# An antibody Fv against the bacterial ribonuclease VapC

Target, VapC: MAFLFDTDAVSEALKRRPEPAYLEWLARVPRDEQYASAVTIGEMYRGAFRTDDRRHLVNIEERVLTTITVLPYDTAVARVYGDLHAQLGASNSLIADADLQIAATAVHHGLRLVTGNLKHFARVPGLLVERILAAVKTRP

Starting Fv, numbered sequentially along each chain: VH: QVQLQQSGAELVKPGASVKLSCKASGYTFTNDDMNWVRQRPEQGLEWIGWIHAKYGNIQYNEKFKGKATLTTDTSSSTAYMQLSRLTSEDSAVYFCARVRLPNMTNYWGQGTLVTVSA VL: DIVMTQSPATLSVTPGDRVSLSCRASQSIEDGVHWYQQKSHESPRLLIKYATTRASGIPSRFSGSGSGSDFTLSINSVEPEDVGVYYCQNGLFGPITFGAGTKLELK

The predicted pose of the binder on its target:
Amino acid sequence: MAFLFDTDAVSEALKRRPEPAYLEWLARVPRDEQYASAVTIGEMYRGAFRTDDRRHLVNIEERVLTTITVLPYDTAVARVYGDLHAQLGASNSLIADADLQIAATAVHHGLRLVTGNLKHFARVPGLLVERILAAVKTRP
Amino acid sequence: QVQLQQSGAELVKPGASVKLSCKASGYTFTNDDMNWVRQRPEQGLEWIGWIHAKYGNIQYNEKFKGKATLTTDTSSSTAYMQLSRLTSEDSAVYFCARVRLPNMTNYWGQGTLVTVSA
Amino acid sequence: DIVMTQSPATLSVTPGDRVSLSCRASQSIEDGVHWYQQKSHESPRLLIKYATTRASGIPSRFSGSGSGSDFTLSINSVEPEDVGVYYCQNGLFGPITFGAGTKLELK
Repeated sequence: MAFLFDTDAVSEALKRRPEPAYLEWLARVPRDEQYASAVTIGEMYRGAFRTDDRRHLVNIEERVLTTITVLPYDTAVARVYGDLHAQLGASNSLIADADLQIAATAVHHGLRLVTGNLKHFARVPGLLVERILAAVKTRP
Repeated sequence: QVQLQQSGAELVKPGASVKLSCKASGYTFTNDDMNWVRQRPEQGLEWIGWIHAKYGNIQYNEKFKGKATLTTDTSSSTAYMQLSRLTSEDSAVYFCARVRLPNMTNYWGQGTLVTVSA
Repeated sequence: DIVMTQSPATLSVTPGDRVSLSCRASQSIEDGVHWYQQKSHESPRLLIKYATTRASGIPSRFSGSGSGSDFTLSINSVEPEDVGVYYCQNGLFGPITFGAGTKLELK
């Protein structure tokens, strides 16, 4: 099973003290089954440039981009995004555009989305979701 | 109006397979997941899995992997569930349902009774 | 898997009673609980979504509350037509799971 990591999932692995259960699970995922959306990378760059924190920029360019396969936001993914946006809009269930673009990437490629925000993504038809990150975040 | 019309009751022998159908109308079949739920008389509702007809993504409850196989035929707007290697523990009513998002219309089929008897 | 525990298993009531049905999740699901009613020989019907929001067409006597891991379905004045079984559902990703149900019956 191949996975698409959202921004929270990628960021968790970069923390000084990542949740141990998440790291143990991640260690069992082959590197060639680990993907991220170009939209996630854009969000990470936005954060790095907004805070002017060189550590974040280094993490993106030297740790993330060298180890995870980044999927483009191409016209095939954009078509899935438009389809999902229309469906969610009709049911008054829209989520933020960047999140829906990430979800569309996962749906298009048949990838399981790794996210800490289960409620956010629960409403997206056709989306497979991995709970590991959300489960460790809900521990008291 | 949304309707989910399920196939008729099945009486089958242990070890056999059965294929249940769920025909959708009143909405675009390819836009949403189709879920399957089992109800045994004493155990309440058990989610089996869902399938998305357009994108082909499927999620199974691990308990039902190898037992249930989900497919669709988009030309007839019909979802199918095949149950294999049936035992008496599989005697139940099986529902198809649109239950993914409560903000979307939530509809259930009428259910199909499967009875496994020697 | 998230285990949904409902109590009581059976609740005997008189029309007009105010009742509360409990559902507890084995770990936090935020507000991701949905409530269903199933009358005898019928399919389940959605009552409450996201812990507190009534589904379309559901009478105002039904209400939901709670967040995290403890949730309640309330009926502020039970009517005879409310007889049936009530299920809570984990609505987050992962295996969808249901509680065992609370049977509401008339005395």

All structures and outcomes here came from a structural model and remain unverified predictions.

## CDR-H3 and the VL loops

The first variant changed VH arginine 100 to asparagine, VL glutamine 27 to glycine and VL phenylalanine 93 to valine. Enhanced binding was predicted, and it became the baseline. Hydrogen bonds were lost from VH Arg100 to the backbone of target Ala122, Val124 and Leu127, and from VL Gln27 to target Arg131. However, VL Val93 kept target Leu118 and added Arg131, VH Pro102 settled against target Leu88 and Pro125, and VH Asn103 hydrogen-bonded to target Ser91. A closer CDR-H3 fit may have outweighed the losses.

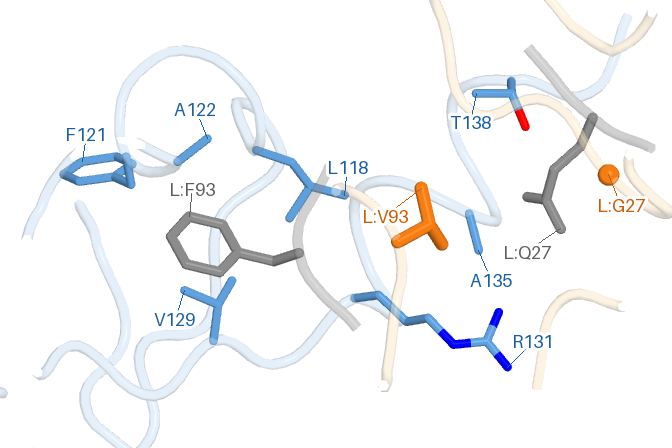
VL phenylalanine 93 to valine and glutamine 27 to glycine near target Leu118 and Arg131, with old side chains gray, new ones orange and target residues blue. Each close-up shows one of several predicted models, with close polar atoms joined by dashes; a bond that most other predictions lack is treated as absent in the text.

With VL aspartate 31 to isoleucine and VL tyrosine 50 to serine, predicted affinity fell sharply, and no reliable pose emerged. VL Asp31 had formed a salt bridge with target Lys119, which isoleucine cannot do, whereas VL Tyr50 had only grazed target Arg123.

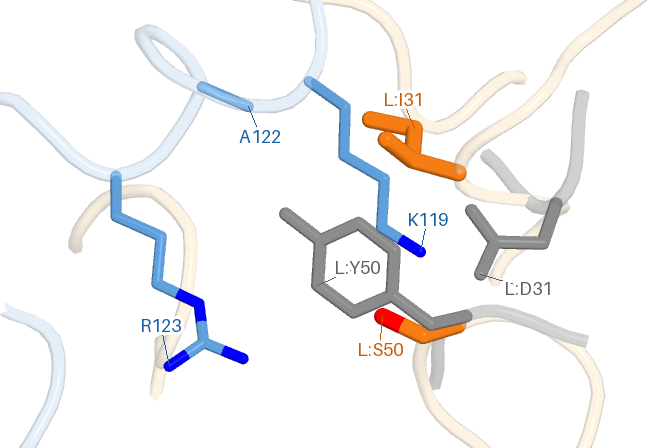
VL aspartate 31 to isoleucine and tyrosine 50 to serine, overlaid on the baseline pose near target Lys119 and Arg123.

The variant with VH glutamine 59 to serine and VL valine 93 to tryptophan was expected to bind far less tightly than the baseline. In CDR-H2, the shorter serine hardly reached target Leu128. The tryptophan added target Ala135 to valine's contacts, but VH Leu101 lost target Arg123 and VH Asn103 lost Ser91. The larger ring may have shifted the Fv.

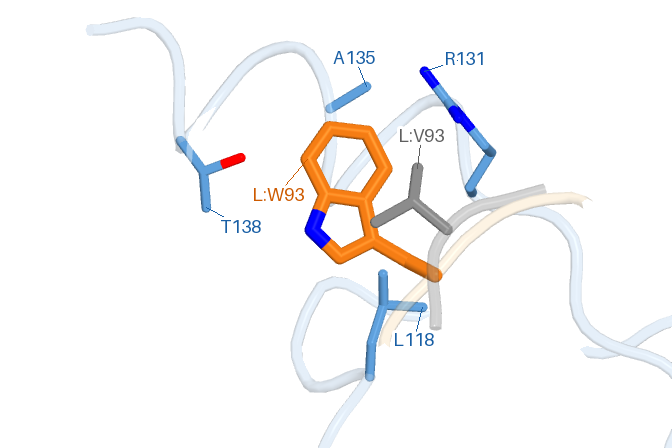
VL valine 93 to tryptophan near target Leu118, Arg131 and Ala135.

For VH leucine 101 to aspartate, VH proline 102 to glycine and VL tyrosine 50 to histidine, computed affinity declined steeply. Leucine had rested against target Arg123, which aspartate only brushed despite its complementary charge. Glycine gained a backbone hydrogen bond to target Ala122 but surrendered proline's packing against Gln87, Leu88 and Pro125, probably loosening the loop. The histidine made no lasting contact.

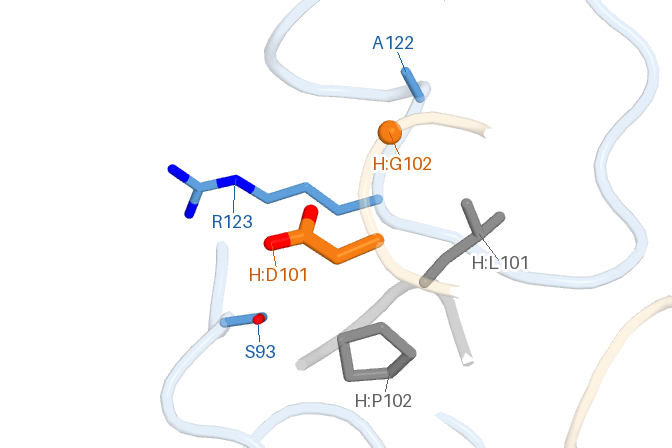
VH proline 102 to glycine and leucine 101 to aspartate near target Ser93, Ala122 and Arg123, with the old binder overlaid on the new pose.

Combining VL tyrosine 50 to valine with VL leucine 92 to arginine gave much weaker predicted binding than the baseline, with no dependable pose. VL Leu92 had lain against target Leu118 and Lys119, where arginine would bring positive charge beside a lysine.

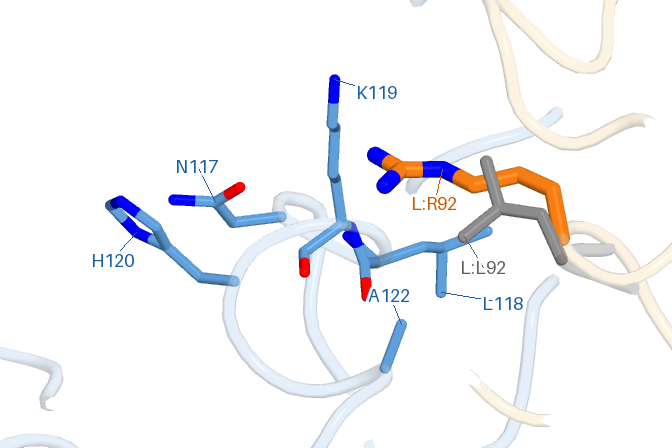
VL leucine 92 to arginine, overlaid on the baseline pose near target Leu118 and Lys119.

## The CDR-H3 base, CDR-L2 and CDR-L3

VH threonine 105 to serine with VH asparagine 106 to threonine was a predicted improvement, and both were carried forward. Neither position steadily touched the target before or after, so contacts did not explain the gain.

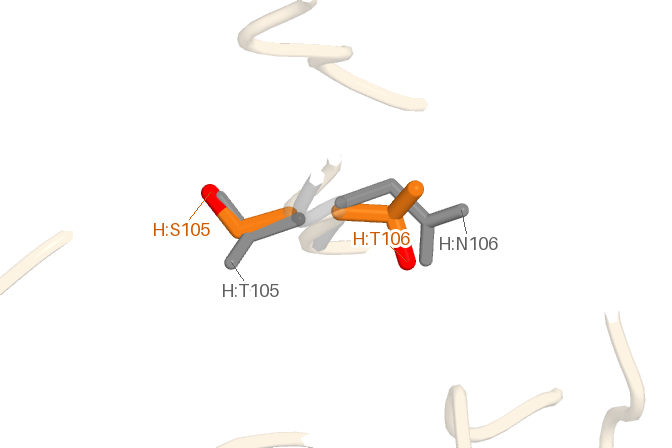
VH threonine 105 to serine and asparagine 106 to threonine, with no target residue near enough to draw.

The binder was next changed by VL tyrosine 50 to tryptophan and VL isoleucine 96 to tyrosine. Modelled binding strengthened, making this the baseline. Tyrosine 50 had skimmed target Lys119, Ala122 and Arg123, whereas the broader indole lay against Lys119 and Ala122. VL Ile2 also gained target Arg131 and VL Val93 gained Val129, although VH Pro102 lost a backbone hydrogen bond to Arg123. Better coverage of the target helix plausibly helped. VL position 96 made no steady contact either way, but an indirect contribution remained possible.

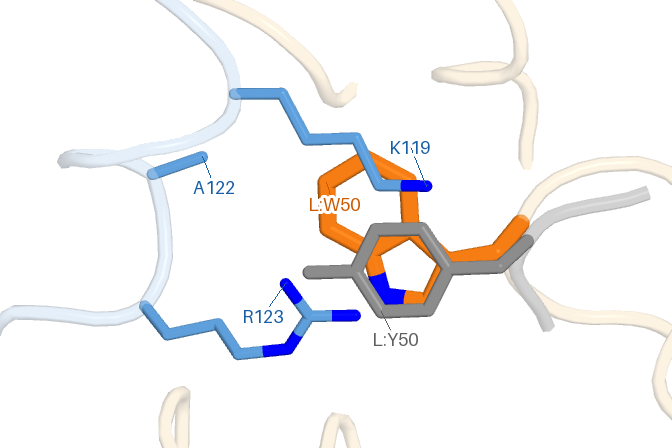
VL tyrosine 50 to tryptophan near target Lys119, Ala122 and Arg123.

## The VH loops and VL contacts around target Lys119

With VH asparagine 57 to phenylalanine and VH asparagine 103 to glycine, predicted affinity dropped greatly, and the pose was uncertain. VH Asn57 had hydrogen-bonded to the backbone of target Val107 and Gly126, and VH Asn103 to target Ser91. Neither replacement side chain could supply those bonds.

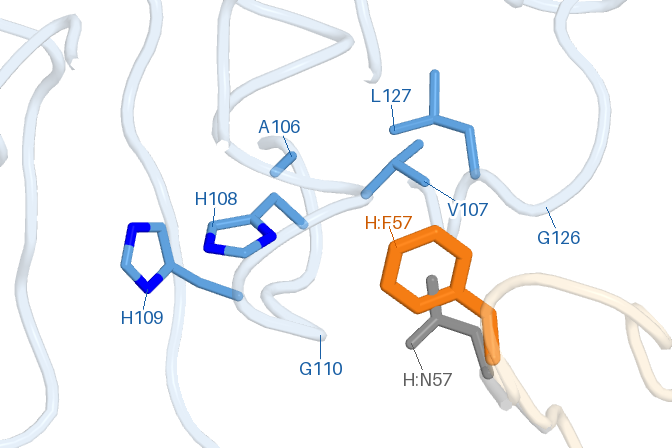
VH asparagine 57 to phenylalanine, overlaid on the baseline pose near target Val107 and Gly126.

The variant with VH leucine 101 to tyrosine, VL aspartate 31 to glutamine and VL leucine 92 to arginine was expected to bind far less tightly, and could not be placed reliably. It replaced the leucine against target Arg123 and swapped an acid and a leucine beside target Lys119 for an amide and a cation, possibly turning attraction into repulsion.

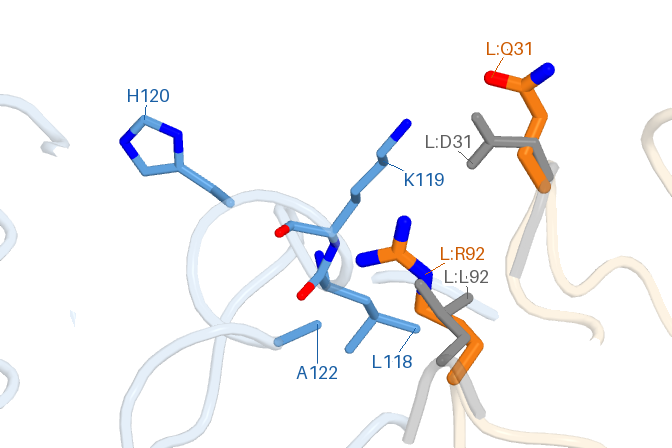
VL leucine 92 to arginine and aspartate 31 to glutamine, overlaid on the baseline pose near target Leu118 and Lys119.

For VH leucine 101 to tyrosine, VL aspartate 31 to tryptophan and VL leucine 92 to tyrosine, computed affinity declined heavily, again without a trustworthy pose. No positive charge was added this time, but the acid pairing with target Lys119 was still missing, and the rings may have crowded the surface.

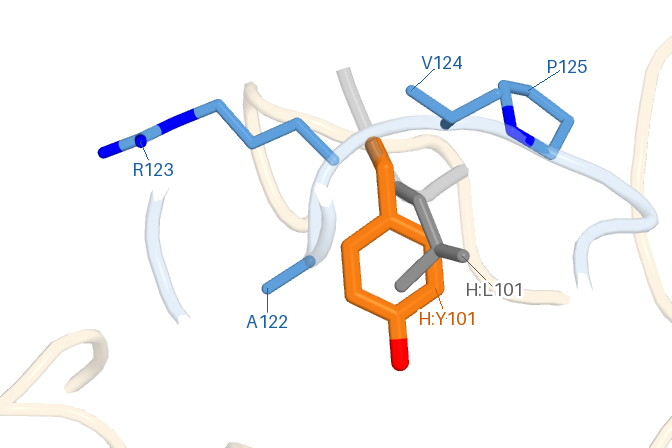
VH leucine 101 to tyrosine, overlaid on the baseline pose near target Ala122, Arg123 and Pro125.

Mutating VH aspartate 33 to glutamate, VH histidine 52 to lysine and VL aspartate 31 to serine gave much weaker predicted binding and no credible pose. VH Asp33 had hydrogen-bonded to the backbone of target Gly126, while VH His52 lay against Pro125 and Gly126. Longer, flexible side chains may have suited that loop poorly, and serine removed the charge facing target Lys119.

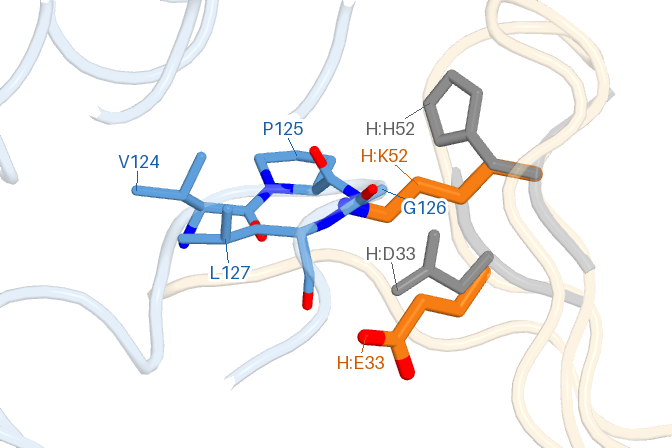
VH aspartate 33 to glutamate and histidine 52 to lysine, overlaid on the baseline pose near target Pro125 and Gly126.

VH aspartate 33 to valine with VH histidine 52 to glutamine was a predicted regression from the baseline, though a less severe one. Valine could not hydrogen-bond to target Gly126, and glutamine kept Gly126 but lost Pro125. Both variants at these positions suggested that this loop preferred a short acid and a flat ring.

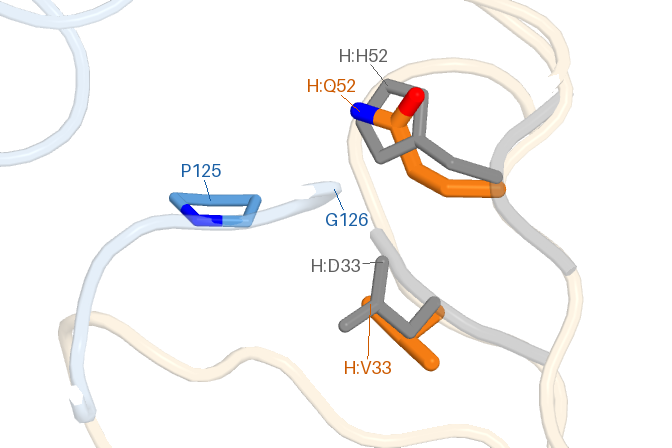
VH histidine 52 to glutamine and aspartate 33 to valine near target Pro125 and Gly126.

## CDR-H3 and its VL neighbours

The binder was changed by VH leucine 101 to tryptophan and VL leucine 92 to asparagine. A large impairment was predicted, with the pose unresolved. Tryptophan may have been too bulky beside target Arg123, and asparagine too polar for target Leu118.

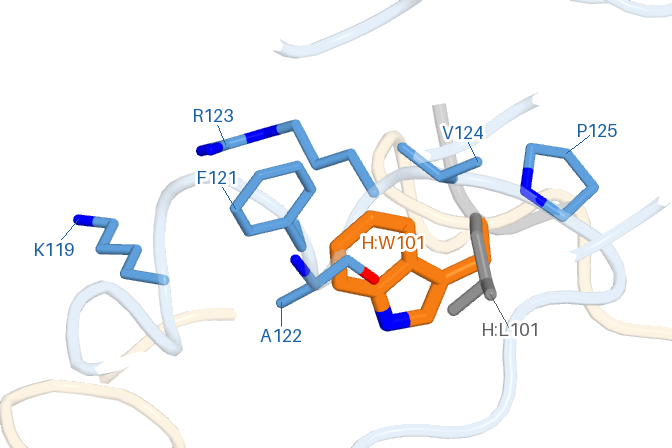
VH leucine 101 to tryptophan, overlaid on the baseline pose near target Ala122, Arg123 and Pro125.

With VH asparagine 103 to serine, VL tryptophan 50 to glutamine and VL leucine 92 to threonine, modelled affinity fell markedly. Serine lost the bond to target Ser91, glutamine lost Lys119 and Ala122, and threonine held Leu118 but not Lys119. VH Pro102 also came away from target Leu88, Ser93 and Pro125. The smaller side chains apparently lacked the necessary reach.

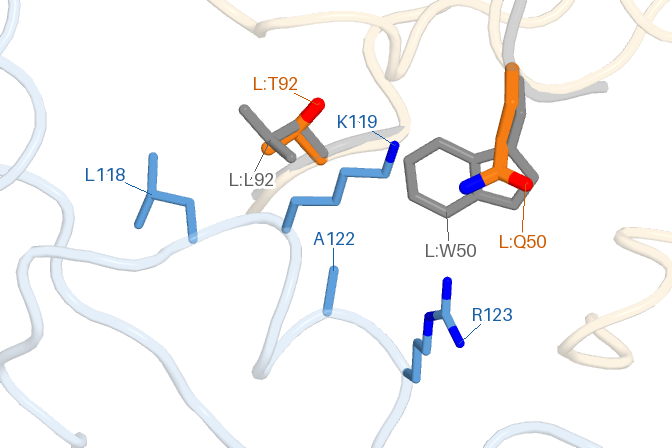
VL leucine 92 to threonine and tryptophan 50 to glutamine near target Leu118, Lys119 and Ala122.

The variant with VH leucine 101 to phenylalanine and VH asparagine 103 to serine was expected to bind far less tightly than the baseline. Phenylalanine preserved the packing against target Arg123, but serine scarcely reached target Ser91. The missing hydrogen bond was the visible loss, although the ring could also have contributed.

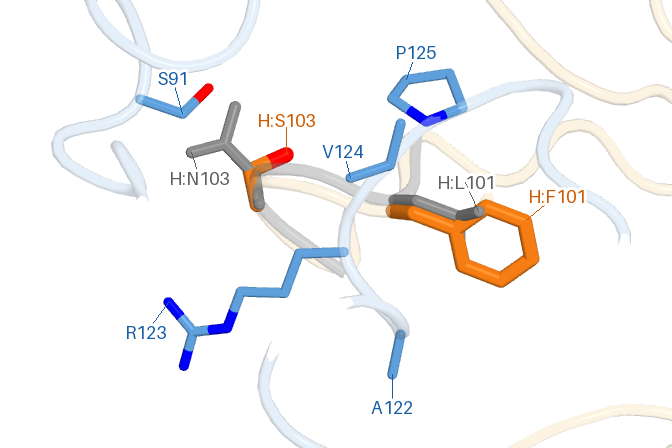
VH leucine 101 to phenylalanine and asparagine 103 to serine near target Ser91 and Arg123.

## The interface as a whole

The best design carried VH Asn100, Ser105 and Thr106 with VL Gly27, Trp50, Val93 and Tyr96. It had a confidently modelled interface and was predicted to bind far better than the starting Fv.

Final Fv: VH: QVQLQQSGAELVKPGASVKLSCKASGYTFTNDDMNWVRQRPEQGLEWIGWIHAKYGNIQYNEKFKGKATLTTDTSSSTAYMQLSRLTSEDSAVYFCARVNLPNMSTYWGQGTLVTVSA VL: DIVMTQSPATLSVTPGDRVSLSCRASGSIEDGVHWYQQKSHESPRLLIKWATTRASGIPSRFSGSGSGSDFTLSINSVEPEDVGVYYCQNGLVGPYTFGAGTKLELK

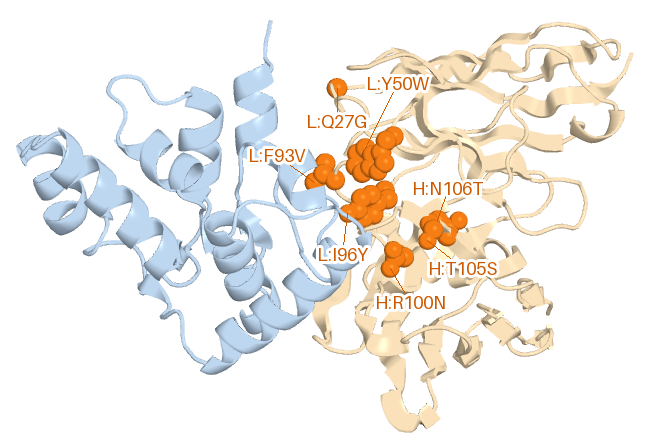
The final complex, with the target pale blue, the binder pale orange and side chains that differ from the start as orange spheres.

Mutations always came in groups, so individual preferences remain inferences. Around target Leu118, Lys119 and Ala122, the predictions favor an acid at VL 31, a broad aromatic at VL 50, leucine at VL 92 and a compact hydrophobe at VL 93.

Along the target loop from Arg123 to Leu128, they favor VH Leu101 and Pro102 for packing, VH Asp33 and Asn57 for backbone hydrogen bonds, and VH His52 and Gln59 for coverage. Target Ser91 appears to need the reach of VH Asn103. Other VH contacts persisted but were never varied: Trp50 on that loop, Lys54 and Tyr55 at target Asp83, and Asn31 at target Gln87.

The predictions disfavor removing the acid facing target Lys119, placing arginine beside that lysine, putting aromatics or aspartate at VH 101, and shortening VH 103.